The target is the ApaG domain of human F-box only protein 3.

Target sequence: VATTGDITVSVSTSFLPELSSVHPPHYFFTYRIRIEMSKDALPEKACQLDSRYWRITNAKGDVEEVQGPGVVGEFPIISPGRVYEYTSCTTFSTTSGYMEGYYTFHFLYFKDKIFNVAIPRFHMACPTFRV

Starting antibody Fv, numbered sequentially along each chain: VH: QVQLQESGAGLVKPSETLSLTCGVAGGSVGGANSSWIRQPPGKGLEWIGEIRLLGKTNYNPSLKSRVTISVDTSKSQFSLKLSSVTAADTAVYYCARVDHKLNSDRVFAYWGQGTLVTVSS VL: DIQMTQSPSILSASVGDRVTITCRASQSVRGLLAWYQQKPGKAPTLVIYDASKLHSGVPSRFSGTESGTEFTLTISSLQPDDFATYYCQQGKGSSLTFGQGTKLEIK

Structure prediction before any mutation:
């Protein structure tokens, strides 16, 4: 969870063993992003997501960067009291890794004013099974 | 890496159901958005529909009433059923798949070789 | 639906030429545009994604640009392997749509 101005971003993750393999190593995770603006925010704070940036790092230290327009083919408008959620995925060749990055927004009523909303590092790991 | 291969009957009678499967190797069948795309002989590409991460489907509105796309994770395949076919449905059918690392859920990095399906009366 | 209109339908050119293929969207696709190359009897292959990003393994002579709803694919110096049919594809709408194709032929 992180807050930038009036926008809060929350992340939840899951490991999906049914979509993963050991040979070859392919560990599949989903992440759900929740982007919300306080209902107390001023109406002029309404904004639209333009792009995302991710830095994705596995347990061996291999880094991959992803930058592109929108999220899941969408460009959500975030206004006072609005909540937007989406789910996406990533894979690692290692049993754990992390992601971090930011979204770039512009204000709807001041379209030349852009700003970034940070997404703090979140970790994903294959659960250890104990019996 | 990911390899896709279409299979199914190459000849379908009018009014019947076209049924194809796409086998997925080198990756998990449910782990990325997958689509069916067709190309009538000598013509362009037409997107039929997709099955997204977690099983949600989205279909071309012009075909929606006739299309079903599904996933079978136990067999590492996803499938297309197109009902009530006519000669206009004669085409090469491709399965295609995104690469989540390309930043877009709607860009097809992986394609099968294609299979011709003829609707003959 | 977002309509994608390609021009020209057929382009004749010689090895070494600089060629440009244009694709126009009926409304904004916000940069969610891909270019594919297809050779006869083969599946399409990805060339450009996100309007301007080169797919891995694609030669640097290929490039893409965006201006509003107009997109271009440029090949700076044609090689024999580049003679093929090219399709643009938008990824923003609820339904994905392709341009009708541009056949690039040897002159």

Every structure here is predicted, and every effect comes from comparing computed interfaces rather than from measurement.

## Mutant 1

We begin with VH Asn103Ile and VL Lys53Tyr. Asn103 rests against target Val66 and hydrogen-bonds through its backbone to target Arg52, while Lys53 bonds to the backbone of target Gln67.

The predicted effect is reduced target engagement, so we keep the starting design. Tyr53 still bonds to Gln67, but Ile103 only grazes Arg52 and leaves Val66. Those losses may be the cause, though either mutation could contribute.

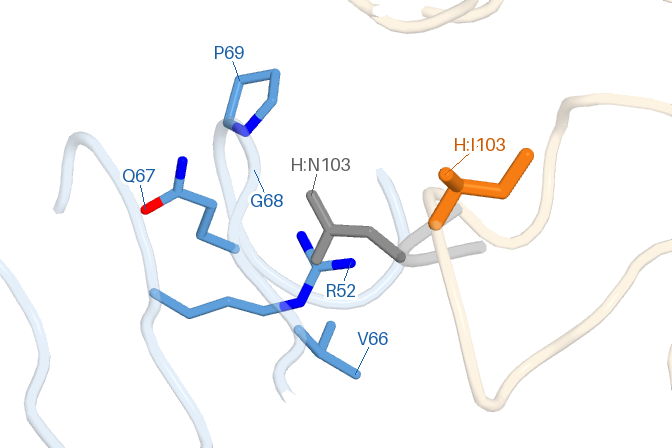
VH Asn103Ile near target Arg52 and Val66, with the old side chain gray, the new one orange and target residues blue. Here and below, any dashes link polar atoms that lie close in one sampled model; the text follows the consensus of the predictions, so the two can differ.

## Mutant 2

Now take VH Asn103His alone, replacing that same asparagine beside target Arg52 and Val66.

After this mutation, the binder is predicted to bind slightly tighter, giving us a new best design so far. Histidine keeps both contacts and adds a hydrogen bond to target Glu64. Its ring plausibly suits a patch that mixes polar and nonpolar groups.

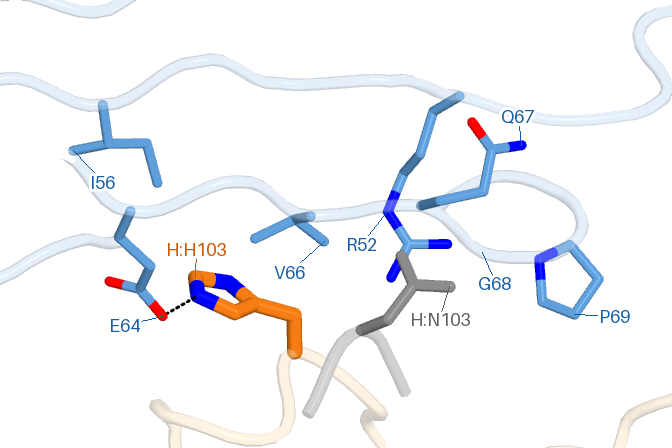
VH Asn103His with target Arg52, Glu64 and Val66.

## Mutant 3

Next come VH Gly31Ala, Arg52Lys and Asp105Pro. Gly31 skims target Leu19, Phe28 and Cys89. VH Arg52 just reaches target Val72, against which Asp105 sits.

Under these mutations, predicted affinity hardly moves, and we keep none. Ala31 settles against Leu19 and Phe28, Pro105 stays on Val72, and Lys52 finds no lasting partner. Gains and losses, here and elsewhere in the interface, may cancel.

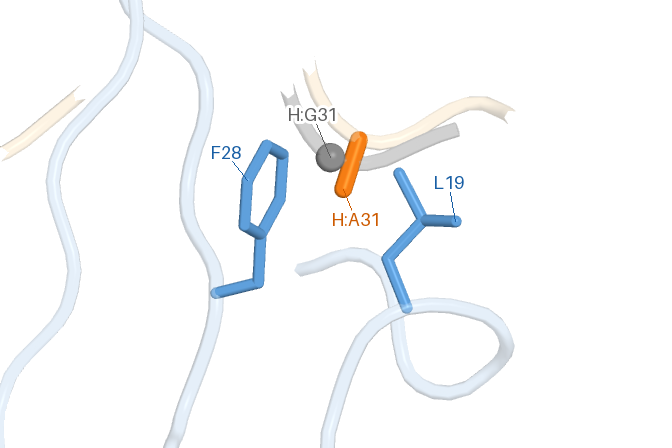
VH Gly31Ala beside target Leu19 and Phe28.

## Mutant 4

Here VH Arg52Trp comes with VL Leu32Ile. The arginine brushes target Val72, and the leucine lies against target Pro69, Gly73 and Phe75.

Modelled engagement is reduced relative to the best design so far, so both are dropped. Trp52 leans on Val72 and Ile32 keeps the leucine's partners, but VH Leu53 loses target Phe28 and Cys89. Perhaps the bulky tryptophan displaces its neighbour, although we cannot separate the mutations.

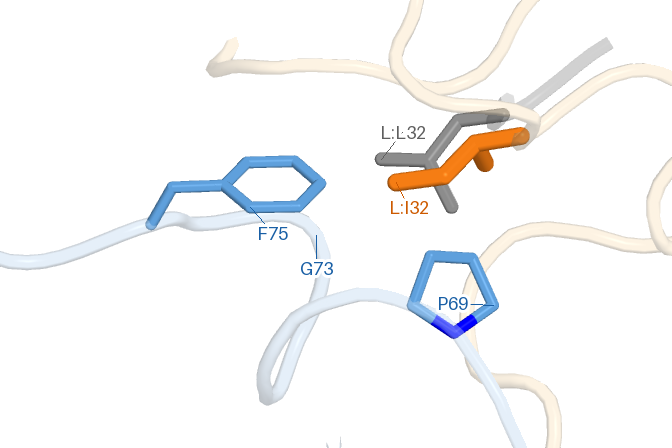
VL Leu32Ile with target Pro69, Gly73 and Phe75.

## Mutant 5

Consider VH Ser28Ala and Leu53Phe. Ser28 touches target Leu19, and Leu53, in CDR-H2, sits against target Phe28 and Cys89.

After this pair, the binder is expected to bind tighter, and we carry both forward. Ala28 makes only light contact with Leu19, while Phe53 lies across target Thr30, Ser88 and Cys89. A flat aromatic ring may cover these strands better, but the gain belongs to the pair.

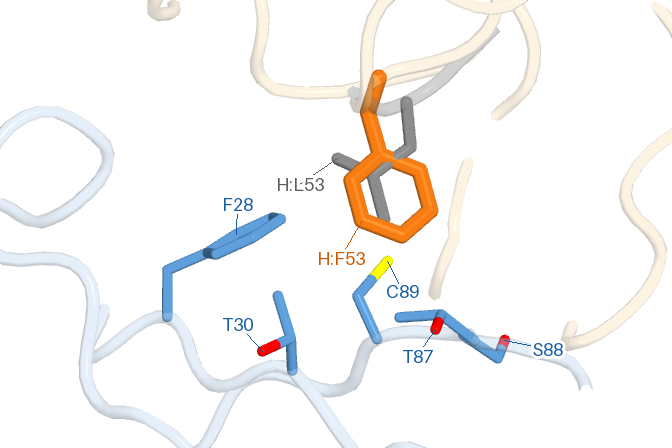
VH Leu53Phe among target Phe28, Thr30, Ser88 and Cys89.

## Mutant 6

In CDR-H3, we have VH Lys101Leu and Asp105Glu. Lys101 grazes target Glu64, and in this model Asp105 only skims target Val72 and Gly73.

Under these mutations, computed affinity moves downward, and neither stays. Leu101 remains at the edge of Glu64, and Glu105 meets Val72 and hydrogen-bonds to target Ser88. Meanwhile, VL Asp50 loses target Pro69. That loss, or removing a positive charge near Glu64, may outweigh the new bond.

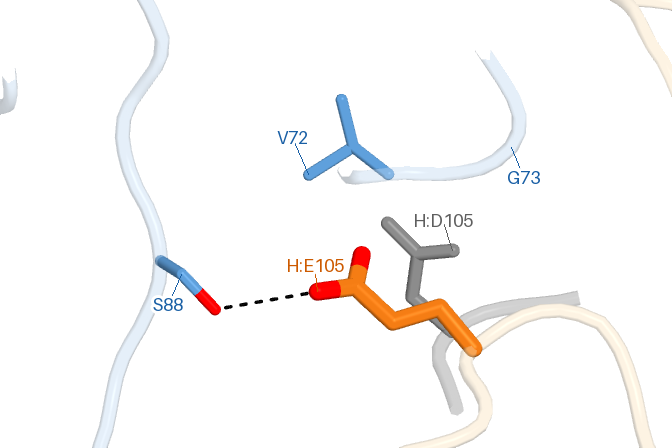
VH Asp105Glu with target Val72, Gly73 and Ser88.

## Mutant 7

Now look at VH Gly30Arg and Ser104Ala. Both old residues make only glancing contact, Gly30 with target Leu19 and Ser104 with target Arg52.

The predicted effect is improved engagement, and we keep both. Arg30 forms a salt bridge with target Glu18, while Ala104 has no steady partner. Reaching an acidic loop residue with a long, positive side chain is a likely explanation, though it is not tested alone.

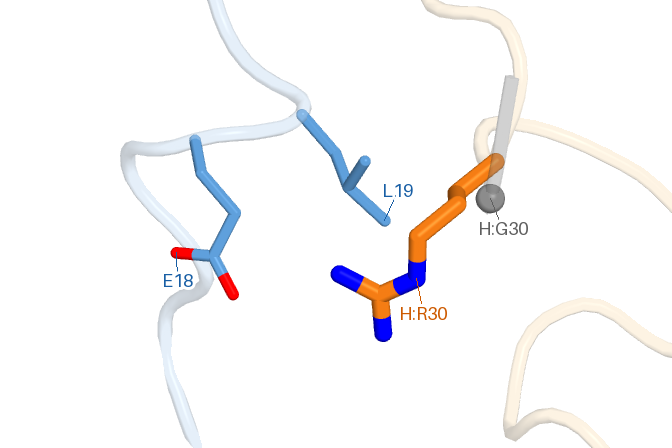
VH Gly30Arg near target Glu18 and Leu19.

## Mutant 8

We turn to VL Arg30Met, Leu32Lys and Gly93Asn. VL Arg30 forms a salt bridge with target Asp50 and touches target Phe75. Leu32 covers target Pro69, Gly73 and Phe75, and Gly93 brushes Gly73.

After these mutations, the binder is predicted to bind far more loosely, so we discard them. Met30 keeps only Phe75, and both Lys32 and Asn93 lose Gly73. Putting lysine's charge against nonpolar Pro69 and Phe75 may be costly, but the other mutations could share the blame.

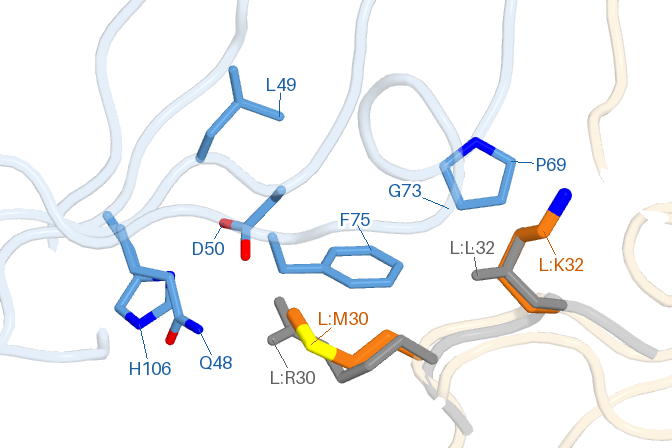
VL Arg30Met and Leu32Lys with target Asp50, Pro69, Gly73 and Phe75.

## Mutant 9

VH His103Asn restores the starting residue. The histidine hydrogen-bonds to target Glu64 and, through its backbone, to target Arg52, while touching target Val66.

Under this reversal, predicted affinity falls, so histidine stays. Asn103 keeps Arg52 and Val66 and trades Glu64 for bonds to target Tyr31 and Ser88. Extra hydrogen bonds need not help, and the ring may simply fit better, as mutant 2 also suggests.

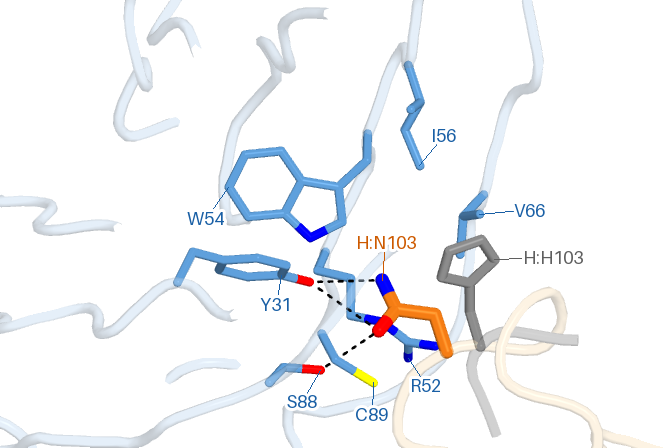
VH His103Asn among target Tyr31, Arg52, Val66 and Ser88.

## Mutant 10

Next are VH His100Val and Lys101Arg. His100 rests on target Cys89 and Thr91, and Lys101 just reaches target Glu64 and Thr91.

Modelled engagement improves on the best design so far, and both go forward. Val100 sits against target Cys89 and Thr90, while Arg101 remains peripheral. VH His103 gives up its Glu64 bond but gains target Ile56 and Thr90. The pair may let this loop settle more snugly onto the strands.

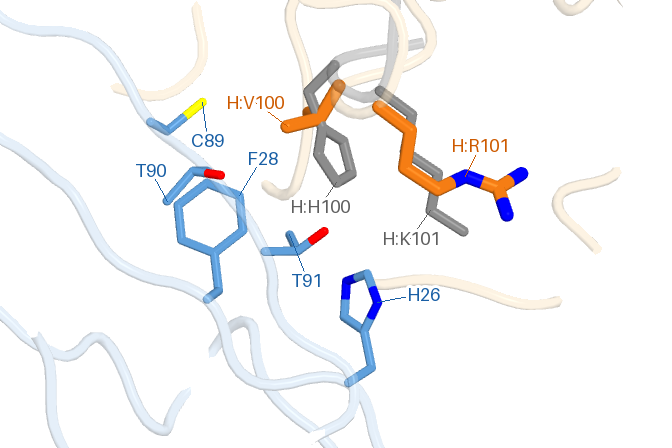
VH His100Val and Lys101Arg near target Cys89, Thr90 and Thr91.

## Mutant 11

VH Asp105Pro now appears on its own. The aspartate lies against target Val72.

After this mutation, the binder is expected to bind more loosely, so we keep aspartate. Proline still touches Val72, but VL Gly93 loses a backbone hydrogen bond to target Gly73, and a new salt bridge from VH Arg101 to target Glu64 does not compensate. Proline's rigidity or lack of charge may carry a cost that the different context of mutant 3 masks.

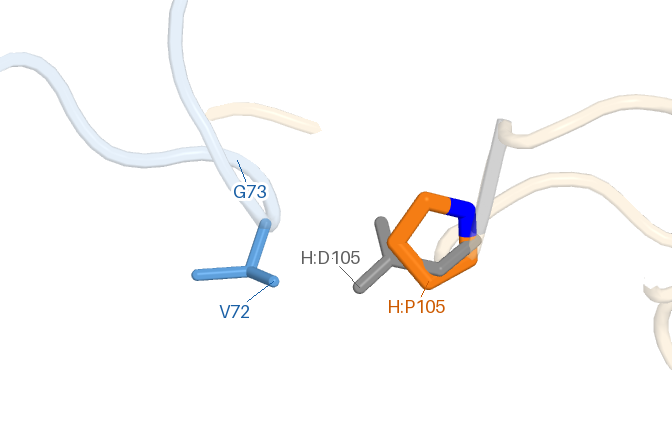
VH Asp105Pro beside target Val72 and Gly73.

## Mutant 12

This mutant combines VH Ser34Asn, VH Val98Ala and VL Val29Ile. Neither VH residue has a lasting target contact, and Val29 only grazes target Phe75.

Under these mutations, computed affinity edges upward, and we keep all three. The contacts are essentially unchanged, so they do not explain this slight gain.

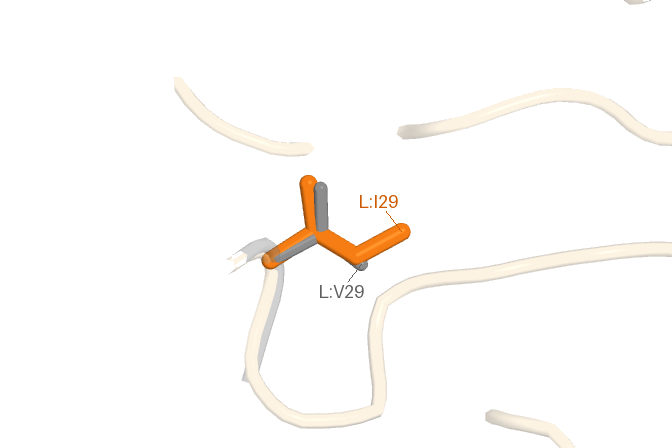
VL Val29Ile, with no target residue close enough to be drawn.

## Mutant 13

Now take VL Arg30Gly. This CDR-L1 arginine hydrogen-bonds to target Gln48, forms a salt bridge with target Asp50 and leans on target Phe75.

The predicted effect is slightly improved engagement, and glycine stays. Yet it merely skims target Pro69 and Phe75, so contacts do not account for the result. The loop may benefit from added freedom, and the lost salt bridge alone now seems unlikely to explain mutant 8.

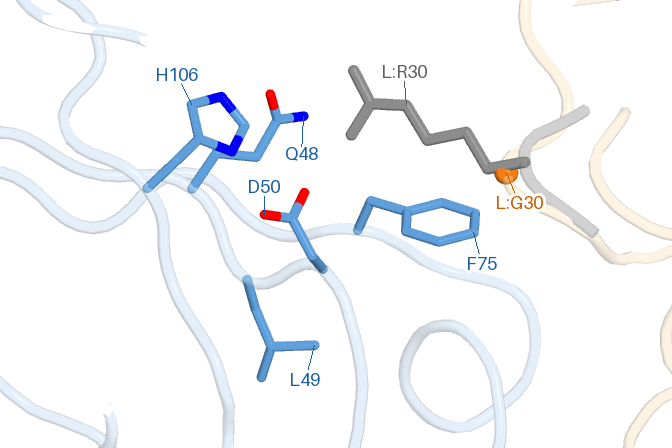
VL Arg30Gly with target Gln48, Asp50 and Phe75.

## Mutant 14

Here we have VL Gly30Trp and Lys53Tyr. Gly30 lightly touches target Pro69 and Phe75, and Lys53 bonds to the backbone of target Gln67.

After this pair, the binder is predicted to bind far more loosely, and neither is kept. Trp30 spreads over target Gln48, Asp50, Phe75 and His106, and Tyr53 preserves the backbone bond. Tryptophan may shield polar groups from water without satisfying them. However, Lys53Tyr also appears in mutant 1, so it could contribute to both losses.

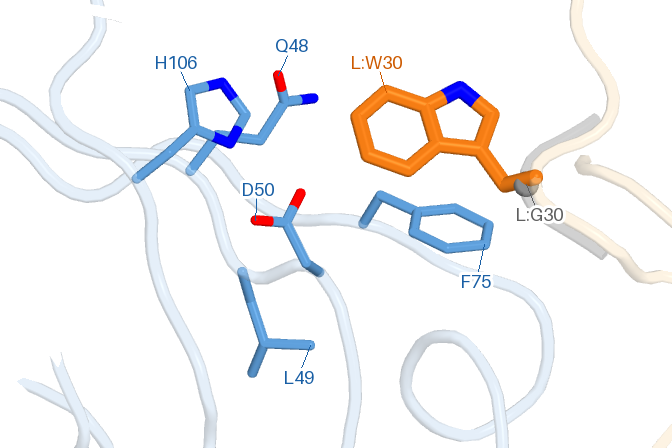
VL Gly30Trp among target Gln48, Asp50, Phe75 and His106.

## What the predictions favor

The best design overall is mutant 13, predicted to bind far better than the start. In VH it carries Ser28Ala, Gly30Arg, Ser34Asn, Leu53Phe, Val98Ala, His100Val, Lys101Arg, Asn103His and Ser104Ala, and in VL, Val29Ile and Arg30Gly.

Its sequence is: VH: QVQLQESGAGLVKPSETLSLTCGVAGGAVRGANNSWIRQPPGKGLEWIGEIRFLGKTNYNPSLKSRVTISVDTSKSQFSLKLSSVTAADTAVYYCARADVRLHADRVFAYWGQGTLVTVSS VL: DIQMTQSPSILSASVGDRVTITCRASQSIGGLLAWYQQKPGKAPTLVIYDASKLHSGVPSRFSGTESGTEFTLTISSLQPDDFATYYCQQGKGSSLTFGQGTKLEIK

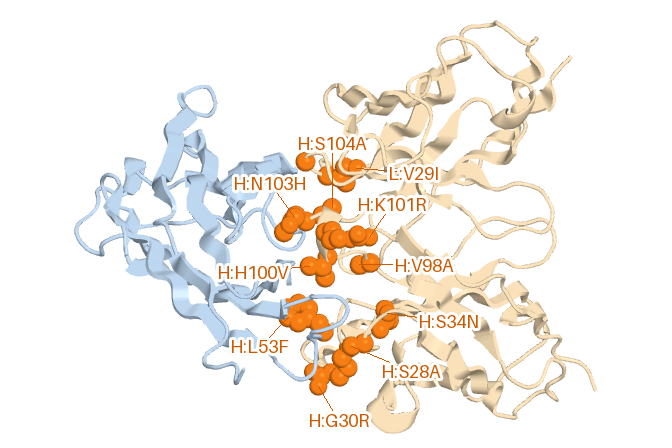
The final complex, with the target pale blue, the binder pale orange and side chains that differ from the start as orange spheres.

So what does this target want? On its strands, the predictions favor close packing: aromatic VH Phe53 over target Phe28, Ser88 and Cys89, and compact VH Val100 against target Cys89 and Thr90, though each arrives with a second mutation. The clearest preference is for histidine over asparagine at VH 103, beside target Arg52, Ile56, Val66 and Thr90.

On the target's loops, they favor keeping nonpolar VL Leu32 against Pro69, Gly73 and Phe75, and short, acidic VH Asp105 on Val72, where it also ends up pairing with target Arg52. A positive residue at VH 30 may help, although its salt bridge is not among the final design's main contacts. At VL 30, glycine is enough.

The predictions argue against proline at VH 105. With less certainty, since these come only in combinations, they also disfavor isoleucine at VH 103, lysine at VL 32, tyrosine at VL 53, and tryptophan at VH 52 or VL 30.